How does a small helical protein hold on to a surface where oily side chains lie among charged and polar ones? It has to cover the oily groups while compensating the polar ones for any water they lose. The surface here belongs to the RNA polymerase sigma factor SigV from Sedimentisphaera, and the binder is a 68-residue minibinder. All structures are predictions, and every effect on binding is computed from them rather than measured.

Target: MSNKSSKTKEFTNLLTANYPRIYNFILTLVPNKADADDIMQDTSVIMLQKFDSFRPDSDFVSWAAQIAKYECLKYYRKKRRKSVFTSEVFELLAEEAQYQQDELNKRIEALKTCVSKQNSKDCRLIDMRYFKGMKLREIAEQTERSLQSVFRSFSRIHLNLIKCVRNTLEREGL

Starting binder: MELTEKQARELVKIVKEIFEEMEREEREAAEENPSYPYPEELAKLLRQYKMEKFGKNAPELLEAVLSQ

Modelled complex:
């Protein structure tokens, strides 16, 4: 197996895993869905071209966001809206996009911690619902429980996760 | 690099479709069970986490993209 094949798999996994964070960063800078979609595609091409230089121990989303920021700047320059955006205005928008990304990251890490604290039965239910993509009726059938029983379990799980995430963020002064 | 520029663009389209499907499934579940306490904030976080788990085990995406 060549290094190129391993790098291709790694790139595919990282892009897939982090798509929503990268896309939301672009959408914050360019709040037009059709244009953000195009920029995301252009950004992915540049990311692919530069992936050999990506350091495995660095933050993939931060690395991708820098590429996306540049592609957003190119978009504004090519849209011939030269008098609307100064470099100072663009940098303020980019700082806000980065701030929103950092806040989302904190919340996701808190959620991961909170999920890991759930008991084994609840972890299995979370896995079925959110990682295997099972509908509540399918979970009820597989676990030989009524739909209402499954619904009550998820209501409890969601309340526990909300409380845990909020408590975790409060300890960090958020 | 084994992926071409065209394949990278196709990959993004497939990933976008997967993420949008997750949003649809969540919306359908919420509509089906209106007393299901599902705060939008938690829903967004769980979808992000689901994508991370999916991405780590997505060999199907790579094969689909390489086969065109």
């Amino acid at each position: 197996m060549s290094n190129k094949s391993s790098k291709t798999k790694e790139f595919t996994n990282l892009l897939t895993a982090n798509y929503p964070r990268i896309y939301n960063f672009i959408l914050t800078l360019v709040p037009n869905k059709a244009d953000a979609d195009d920029i995301m595609q252009d950004t992915s091409v540049i990311m692919l071209q530069k992936f050999d230089s990506f350091r495995p121990d660095s933050d993939f989303v931060s690395w991708a966001a820098q590429i996306a920021k540049y592609e957003c700047l190119k978009y504004y320059r090519k849209k011939r809206r030269k008098s609307v955006f100064t470099s100072e205005v663009f940098e303020l928008l980019a700082e806000e996009a980065q701030y929103q990304q950092d806040e989302l990251n904190k919340r996701i890490e808190a959620l991961k911690t909170c999920v890991s604290k759930q008991n084994s039965k609840d972890c299995r239910l979370i896995d079925m619902r959110y990682f295997k993509g099972m509908k509540l009726r399918e979970i009820a059938e597989q676990t030989e429980r009524s739909l209402q029983s499954v619904f009550r379990s998820f209501s409890r799980i969601h309340l526990n996760l909300i409380k845990c995430v909020r408590n975790t963020l409060e300890r960090e002064g958020l | 690099m084994e992926l071409t520029e065209k394949q990278a663009r196709e990959l993004v389209k497939i990933v976008k479709e997967i993420f949008e499907e997750m949003e649809r499934e969540e919306r359908e579940a919420a509509e089906e069970n209106p007393s299901y306490p599902y705060p939008e904030e938690l829903a967004k976080l769980l979808r992000q986490y689901k994508m991370e788990k999916f991405g780590k085990n997505a060999p199907e995406l790579l094969e689909a993209v390489l086969s065109q």

Each mutant carries replacements in the binder and is compared with the reference, the best design so far. The starting binder is the first reference.

What happens with R9E and E32M? Binder Arg9 lies against target Gln41 and Val45 and forms a salt bridge with Asp42, while binder Glu32 pairs with target Arg137. Predicted affinity is lower. Met32 finds target Phe151, but Glu9 only grazes Val45. Both salt bridges are gone, and an acid near the target's Asp42 is probably unwelcome.

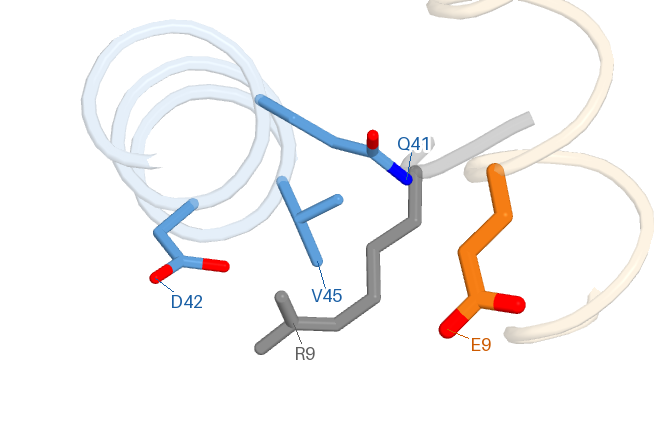
R9E beside target Gln41, Asp42 and Val45, with the old side chain gray, the new one orange and target residues blue. In every panel, a dashed line is a polar contact in that particular model; the description keeps to bonds found in a majority of the models.

How about K16L with M51I? Binder Lys16 rests on target Tyr19 and pairs with Asp37, though it is also near the positive Lys33. Binder Met51 covers target Pro20. The pair is predicted to be severely damaging. No reliable placement of the binder emerges, so there are no new contacts to explain why.

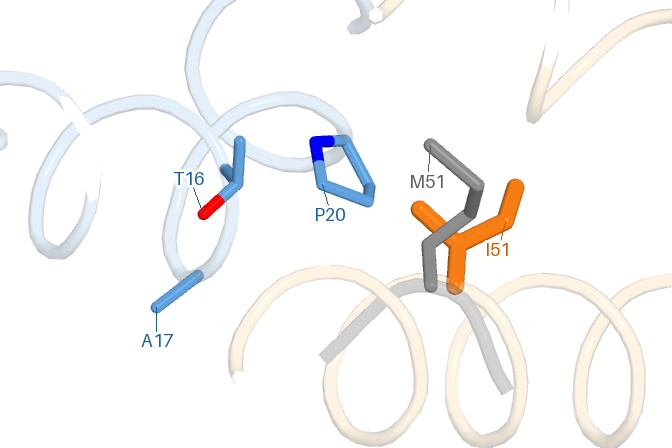
M51I with target Thr16, Ala17 and Pro20.

What do V12Y and K53E do? In the first helix, binder Val12 touches target Gln41; in the second, Lys53 lies on target Phe131. This mutant is predicted to bind more weakly. Yet Tyr12 spreads over target Tyr19, Met40, Gln41 and Ser44 and hydrogen-bonds to the Asp37 backbone, and Glu53 keeps its partner. Losses elsewhere, including binder Glu32's salt bridge, may offset this, but the contacts give no clear explanation.

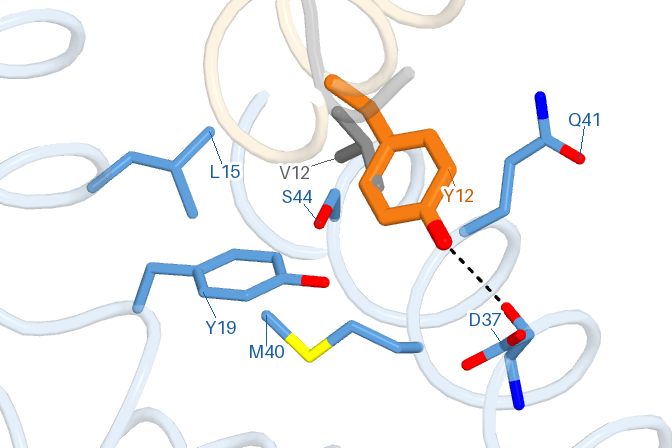
V12Y among target Tyr19, Asp37, Met40, Gln41 and Ser44.

Where do N57D and L61I lead? Binder Asn57, in a loop, has no lasting partner, and Leu61, in the third helix, touches target Thr16. The replacements are predicted to be beneficial, and this mutant becomes the reference. Asp57 forms a salt bridge with target Lys9, and Ile61 reaches Thr12 as well as Thr16. Either charge pairing or a better fit against the threonine methyl groups could be responsible.

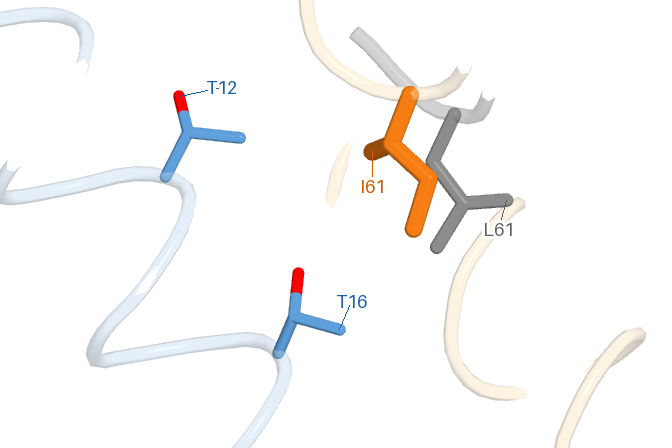
L61I with target Thr12 and Thr16.

What follows from P39N and K56E? Binder Pro39 sits in a loop against target Ile162, and the backbone of binder Lys56 hydrogen-bonds to target Asn13. Predicted affinity is higher, so both are carried into a new reference. Asn39 still meets Ile162, while Glu56 hardly reaches Asn13. Nearby, binder Pro37 and Leu42 gain contact with target His158 and Ile162 respectively, so the loop may settle better without Pro39.

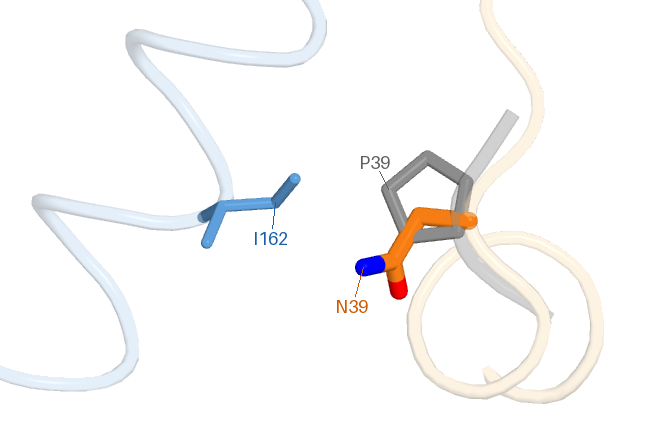
P39N beside target Ile162.

How does the binder respond to R9H and I61Q? Its Arg9 pairs with target Asp42 and touches Val45, and its Ile61 covers target Thr12 and Thr16. The combination is predicted to weaken binding. His9 touches only target Gln41, and Gln61 has no stable partner. Histidine is shorter than arginine and mostly uncharged, and glutamine is polar, so each plausibly suits its site less well.

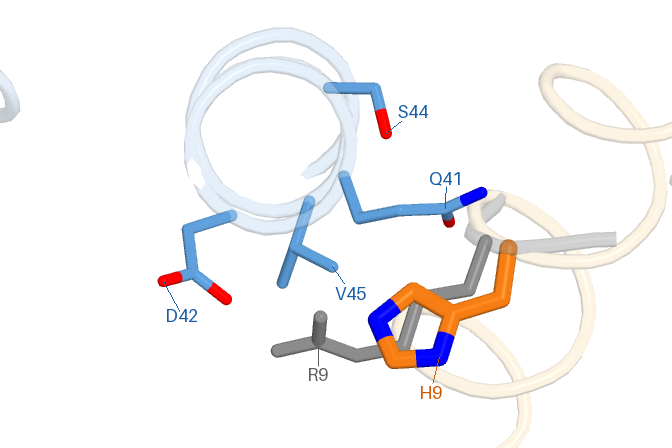
R9H with target Gln41, Asp42, Ser44 and Val45.

What if N39P and D57N restore two starting residues? Binder Asn39 contacts target Ile162, and Asp57 pairs with target Lys9. Going back is predicted to be deleterious. Pro39 scarcely meets Ile162, and neutral Asn57 only brushes target Lys9 and Asn13. At least one of Asn39 and Asp57 therefore seems useful.

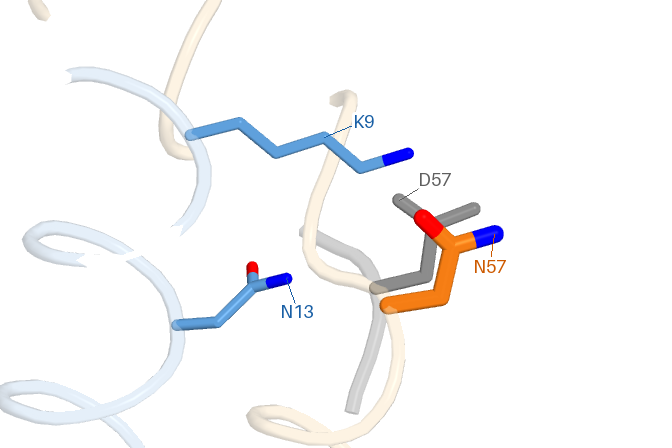
D57N with target Lys9 and Asn13.

What comes of L46I and D57L? Binder Leu46, in the second helix, lies against target Leu111 and Tyr130, while Asp57 again holds target Lys9. The mutant is predicted to bind more weakly. Ile46 keeps Tyr130 but loses Leu111, perhaps because it branches closer to the backbone. Leu57 has no charge to offer the lysine and finds no other partner.

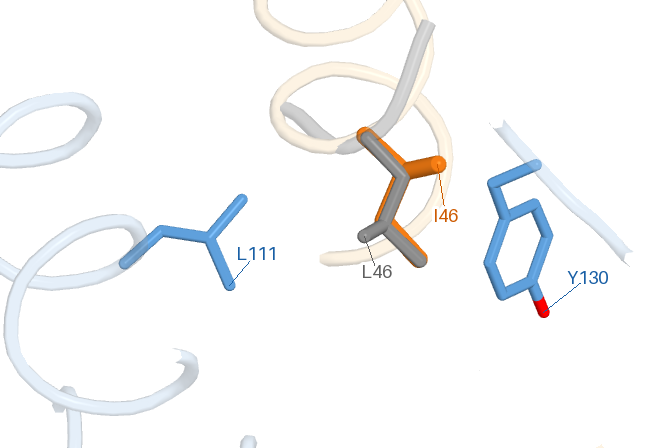
L46I with target Leu111 and Tyr130.

And M1F with L46D? Binder Met1 lies among target Lys7, Thr8, Phe11, Leu48 and Phe51, and Leu46 spans target Leu111 and Tyr130. Predicted affinity is far lower. Phe1 loses Thr8 and Phe11, while Asp46 hydrogen-bonds to Tyr130 but gives up Leu111. Placing a charge on an oily patch probably costs more than that bond repays, though Phe1 may contribute too.

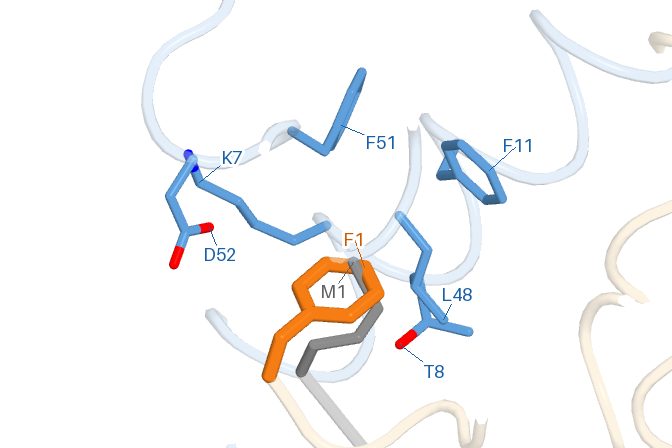
M1F among target Lys7, Thr8, Phe11, Leu48 and Phe51.

What is the effect of Q48Y and K50M? Binder Gln48 sits among target Pro20, Arg21, Leu104 and Ile108, and binder Lys50 touches target Tyr130. The pair is predicted to strengthen binding and joins the reference. Tyr48 keeps those neighbours and adds a hydrogen bond to the Pro20 backbone, while Met50 covers both Tyr130 and Phe131. Binder Glu25 and Glu26 also gain bonds to target Arg129 and Tyr130 respectively. An uncharged, flexible chain plausibly suits the aromatic rings.

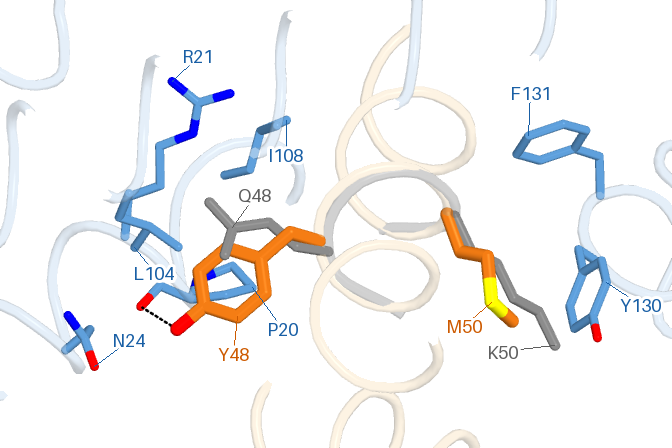
Q48Y and K50M with target Pro20, Arg21, Leu104, Ile108, Tyr130 and Phe131.

What about Y48Q with I61V? Binder Tyr48 has the contacts just described, including its bond to target Pro20, and Ile61 spans target Thr12 and Thr16. The change is predicted to be neutral, and the reference stands. Gln48 loses the hydrogen bond and Arg21, and Val61 retains only Thr12. Tyrosine thus looks dispensable, which hints that Met50 matters in the preceding gain without proving it.

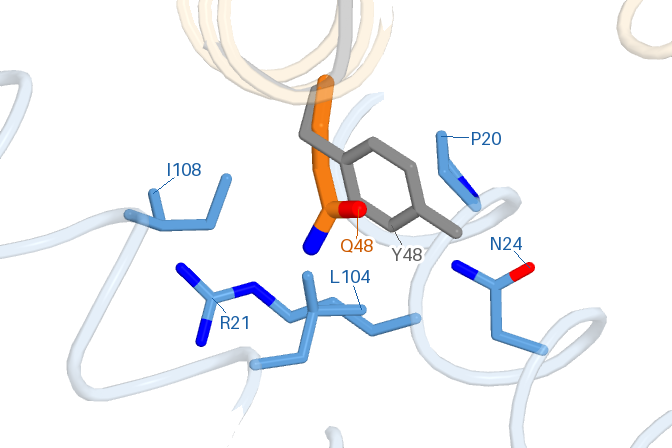
Y48Q among target Pro20, Arg21, Leu104 and Ile108.

How do L3W and L11W fare? Binder Leu3 touches target Thr8, Phe11 and Leu48, and binder Leu11 touches target Phe11, Thr12 and Leu15. These replacements are predicted to be damaging. Trp3 extends to Thr12, with a hydrogen bond, and to Leu15, but Trp11 trades all its packing for a hydrogen bond to target Thr16. Binder Met1 also loses much of its hold, suggesting that the large rings crowd this patch.

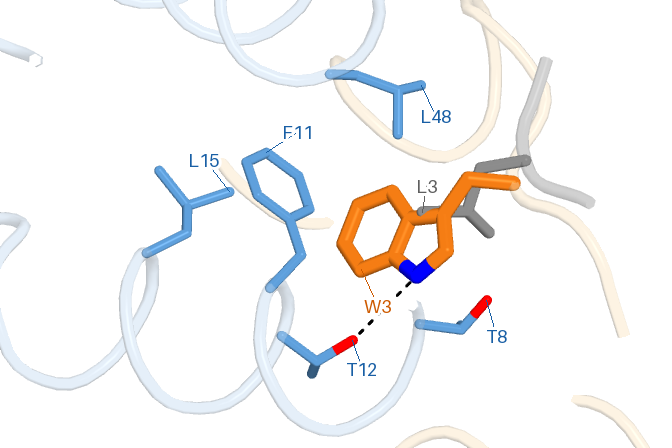
L3W with target Thr8, Phe11, Thr12, Leu15 and Leu48.

What do P37Q and L62W bring? Binder Pro37 rests on target Phe154, Ser155 and His158, and binder Leu62 on target Lys9 and Thr12. Predicted affinity is lower. Gln37 makes backbone hydrogen bonds to Ser155 and His158 but leaves Phe154. Trp62 adds target Thr8, while binder Met1 loses packing there. Either lost proline packing or crowding by tryptophan could be the cause.

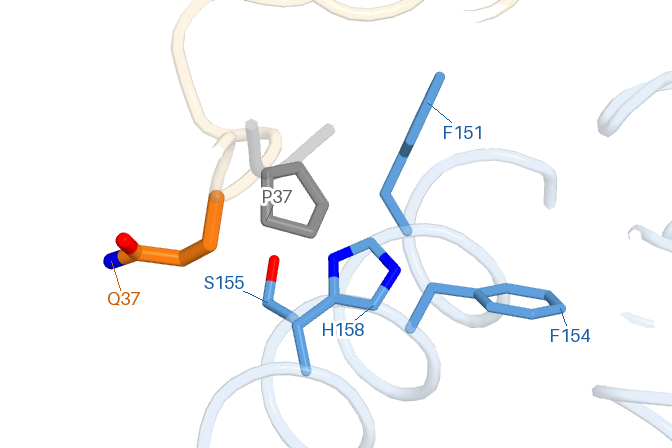
P37Q with target Phe151, Phe154, Ser155 and His158.

What happens under N39Y and E56R? Binder Asn39 touches target Ile162, and Glu56 just brushes target Asn13. Both together are predicted to be tolerated, with no clear gain, so the reference is kept. Tyr39 adds target His158 and Leu159, and Arg56 makes a backbone hydrogen bond to Asn13. These positions seem permissive, unless the two effects cancel.

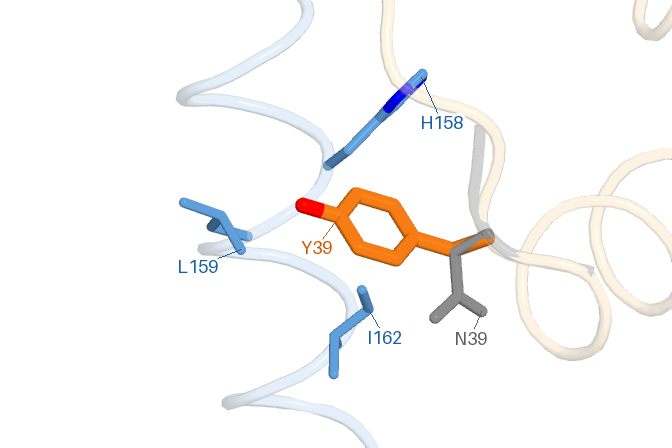
N39Y with target His158, Leu159 and Ile162.

What if K16L is paired with P37M? Binder Lys16 touches target Tyr19 and pairs with Asp37, while binder Pro37 lies on target Phe154, Ser155 and His158. The mutant is predicted to bind more weakly. Leu16 keeps Tyr19 but cannot form the salt bridge. Met37 reaches target Leu159 and Ile162 but, like glutamine, leaves Phe154. Either loss may matter. The binder does find a pose here, so K16L need not always abolish one.

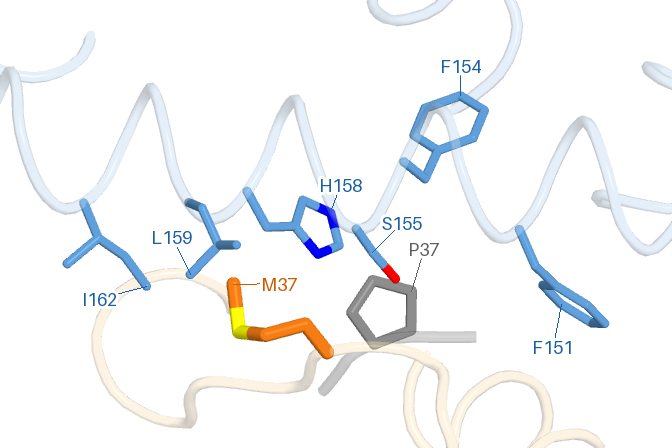
P37M with target Phe154, Ser155, His158, Leu159 and Ile162.

What results from L11I and F54W? Binder Leu11 meets target Phe11, Thr12 and Leu15, and binder Phe54 covers target Thr16. The pair is predicted to be deleterious. Ile11 loses Phe11, and Trp54 leaves Thr16 for a hydrogen bond to the backbone of target Phe131. Both give up nonpolar packing, which the new bond apparently does not make good.

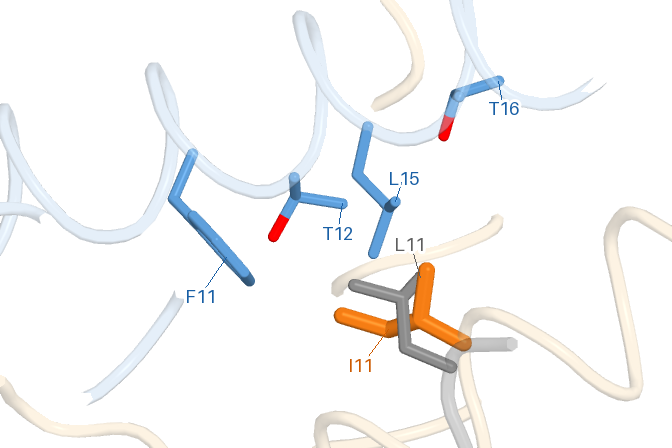
L11I with target Phe11, Thr12, Leu15 and Thr16.

How do Y48F and Y49M compare with the reference? Binder Tyr48 bonds to the backbone of target Pro20 and touches Arg21, Leu104 and Ile108, while Tyr49 lies among target Leu111, Lys112, Val115 and Phe131. Predicted affinity is about the same, and neither is adopted. Phe48 loses the hydrogen bond but keeps the packing and adds target Asn24, and Met49 retains all the tyrosine's neighbours. Neither hydroxyl appears essential.

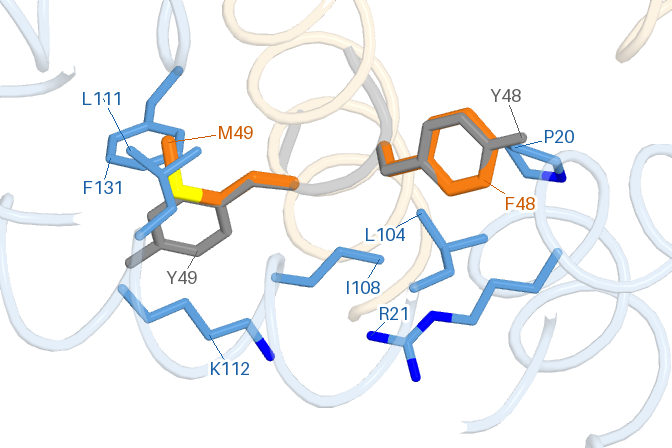
Y48F and Y49M with target Pro20, Arg21, Leu104, Ile108, Leu111, Lys112 and Phe131.

The best design overall carries P39N, Q48Y, K50M, K56E, N57D and L61I. It is predicted to bind far more tightly than the starting binder, and its interface is modelled with confidence.

Final binder: MELTEKQARELVKIVKEIFEEMEREEREAAEENPSYPYNEELAKLLRYYMMEKFGEDAPEILEAVLSQ

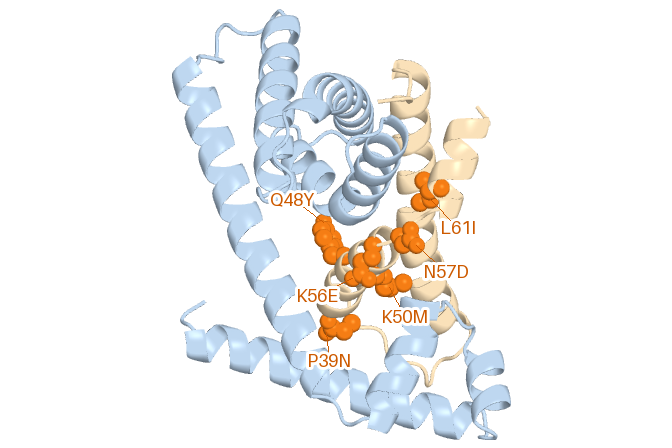
The final complex, with the target pale blue, the binder pale orange and side chains that differ from the start as orange spheres.

What, then, does this target want? Since the replacements come in pairs, each single-position preference is an inference. The predictions favor well-fitted nonpolar side chains on its oily patches. Binder Met1, Leu3 and Leu11 gather around target Phe11, while Phe54 and Ile61 cover target Thr16. In the second helix, Leu46 and Met50 cover target Leu111, Tyr130 and Phe131 between them, and position 49 accepts tyrosine or methionine. In the loop, binder Pro37 rests on target Phe154.

The predictions also favor complementary charges: binder Arg9 for target Asp42, binder Lys16 for target Asp37, and binder Asp57 for target Lys9. Binder positions 39, 48 and 56 allow more variety, although proline at 39 is less promising. The predictions argue against breaking those salt bridges, putting an acid at position 46, crowding the target's Thr8 and Phe11 with tryptophans, and trading snug nonpolar packing for an extra hydrogen bond.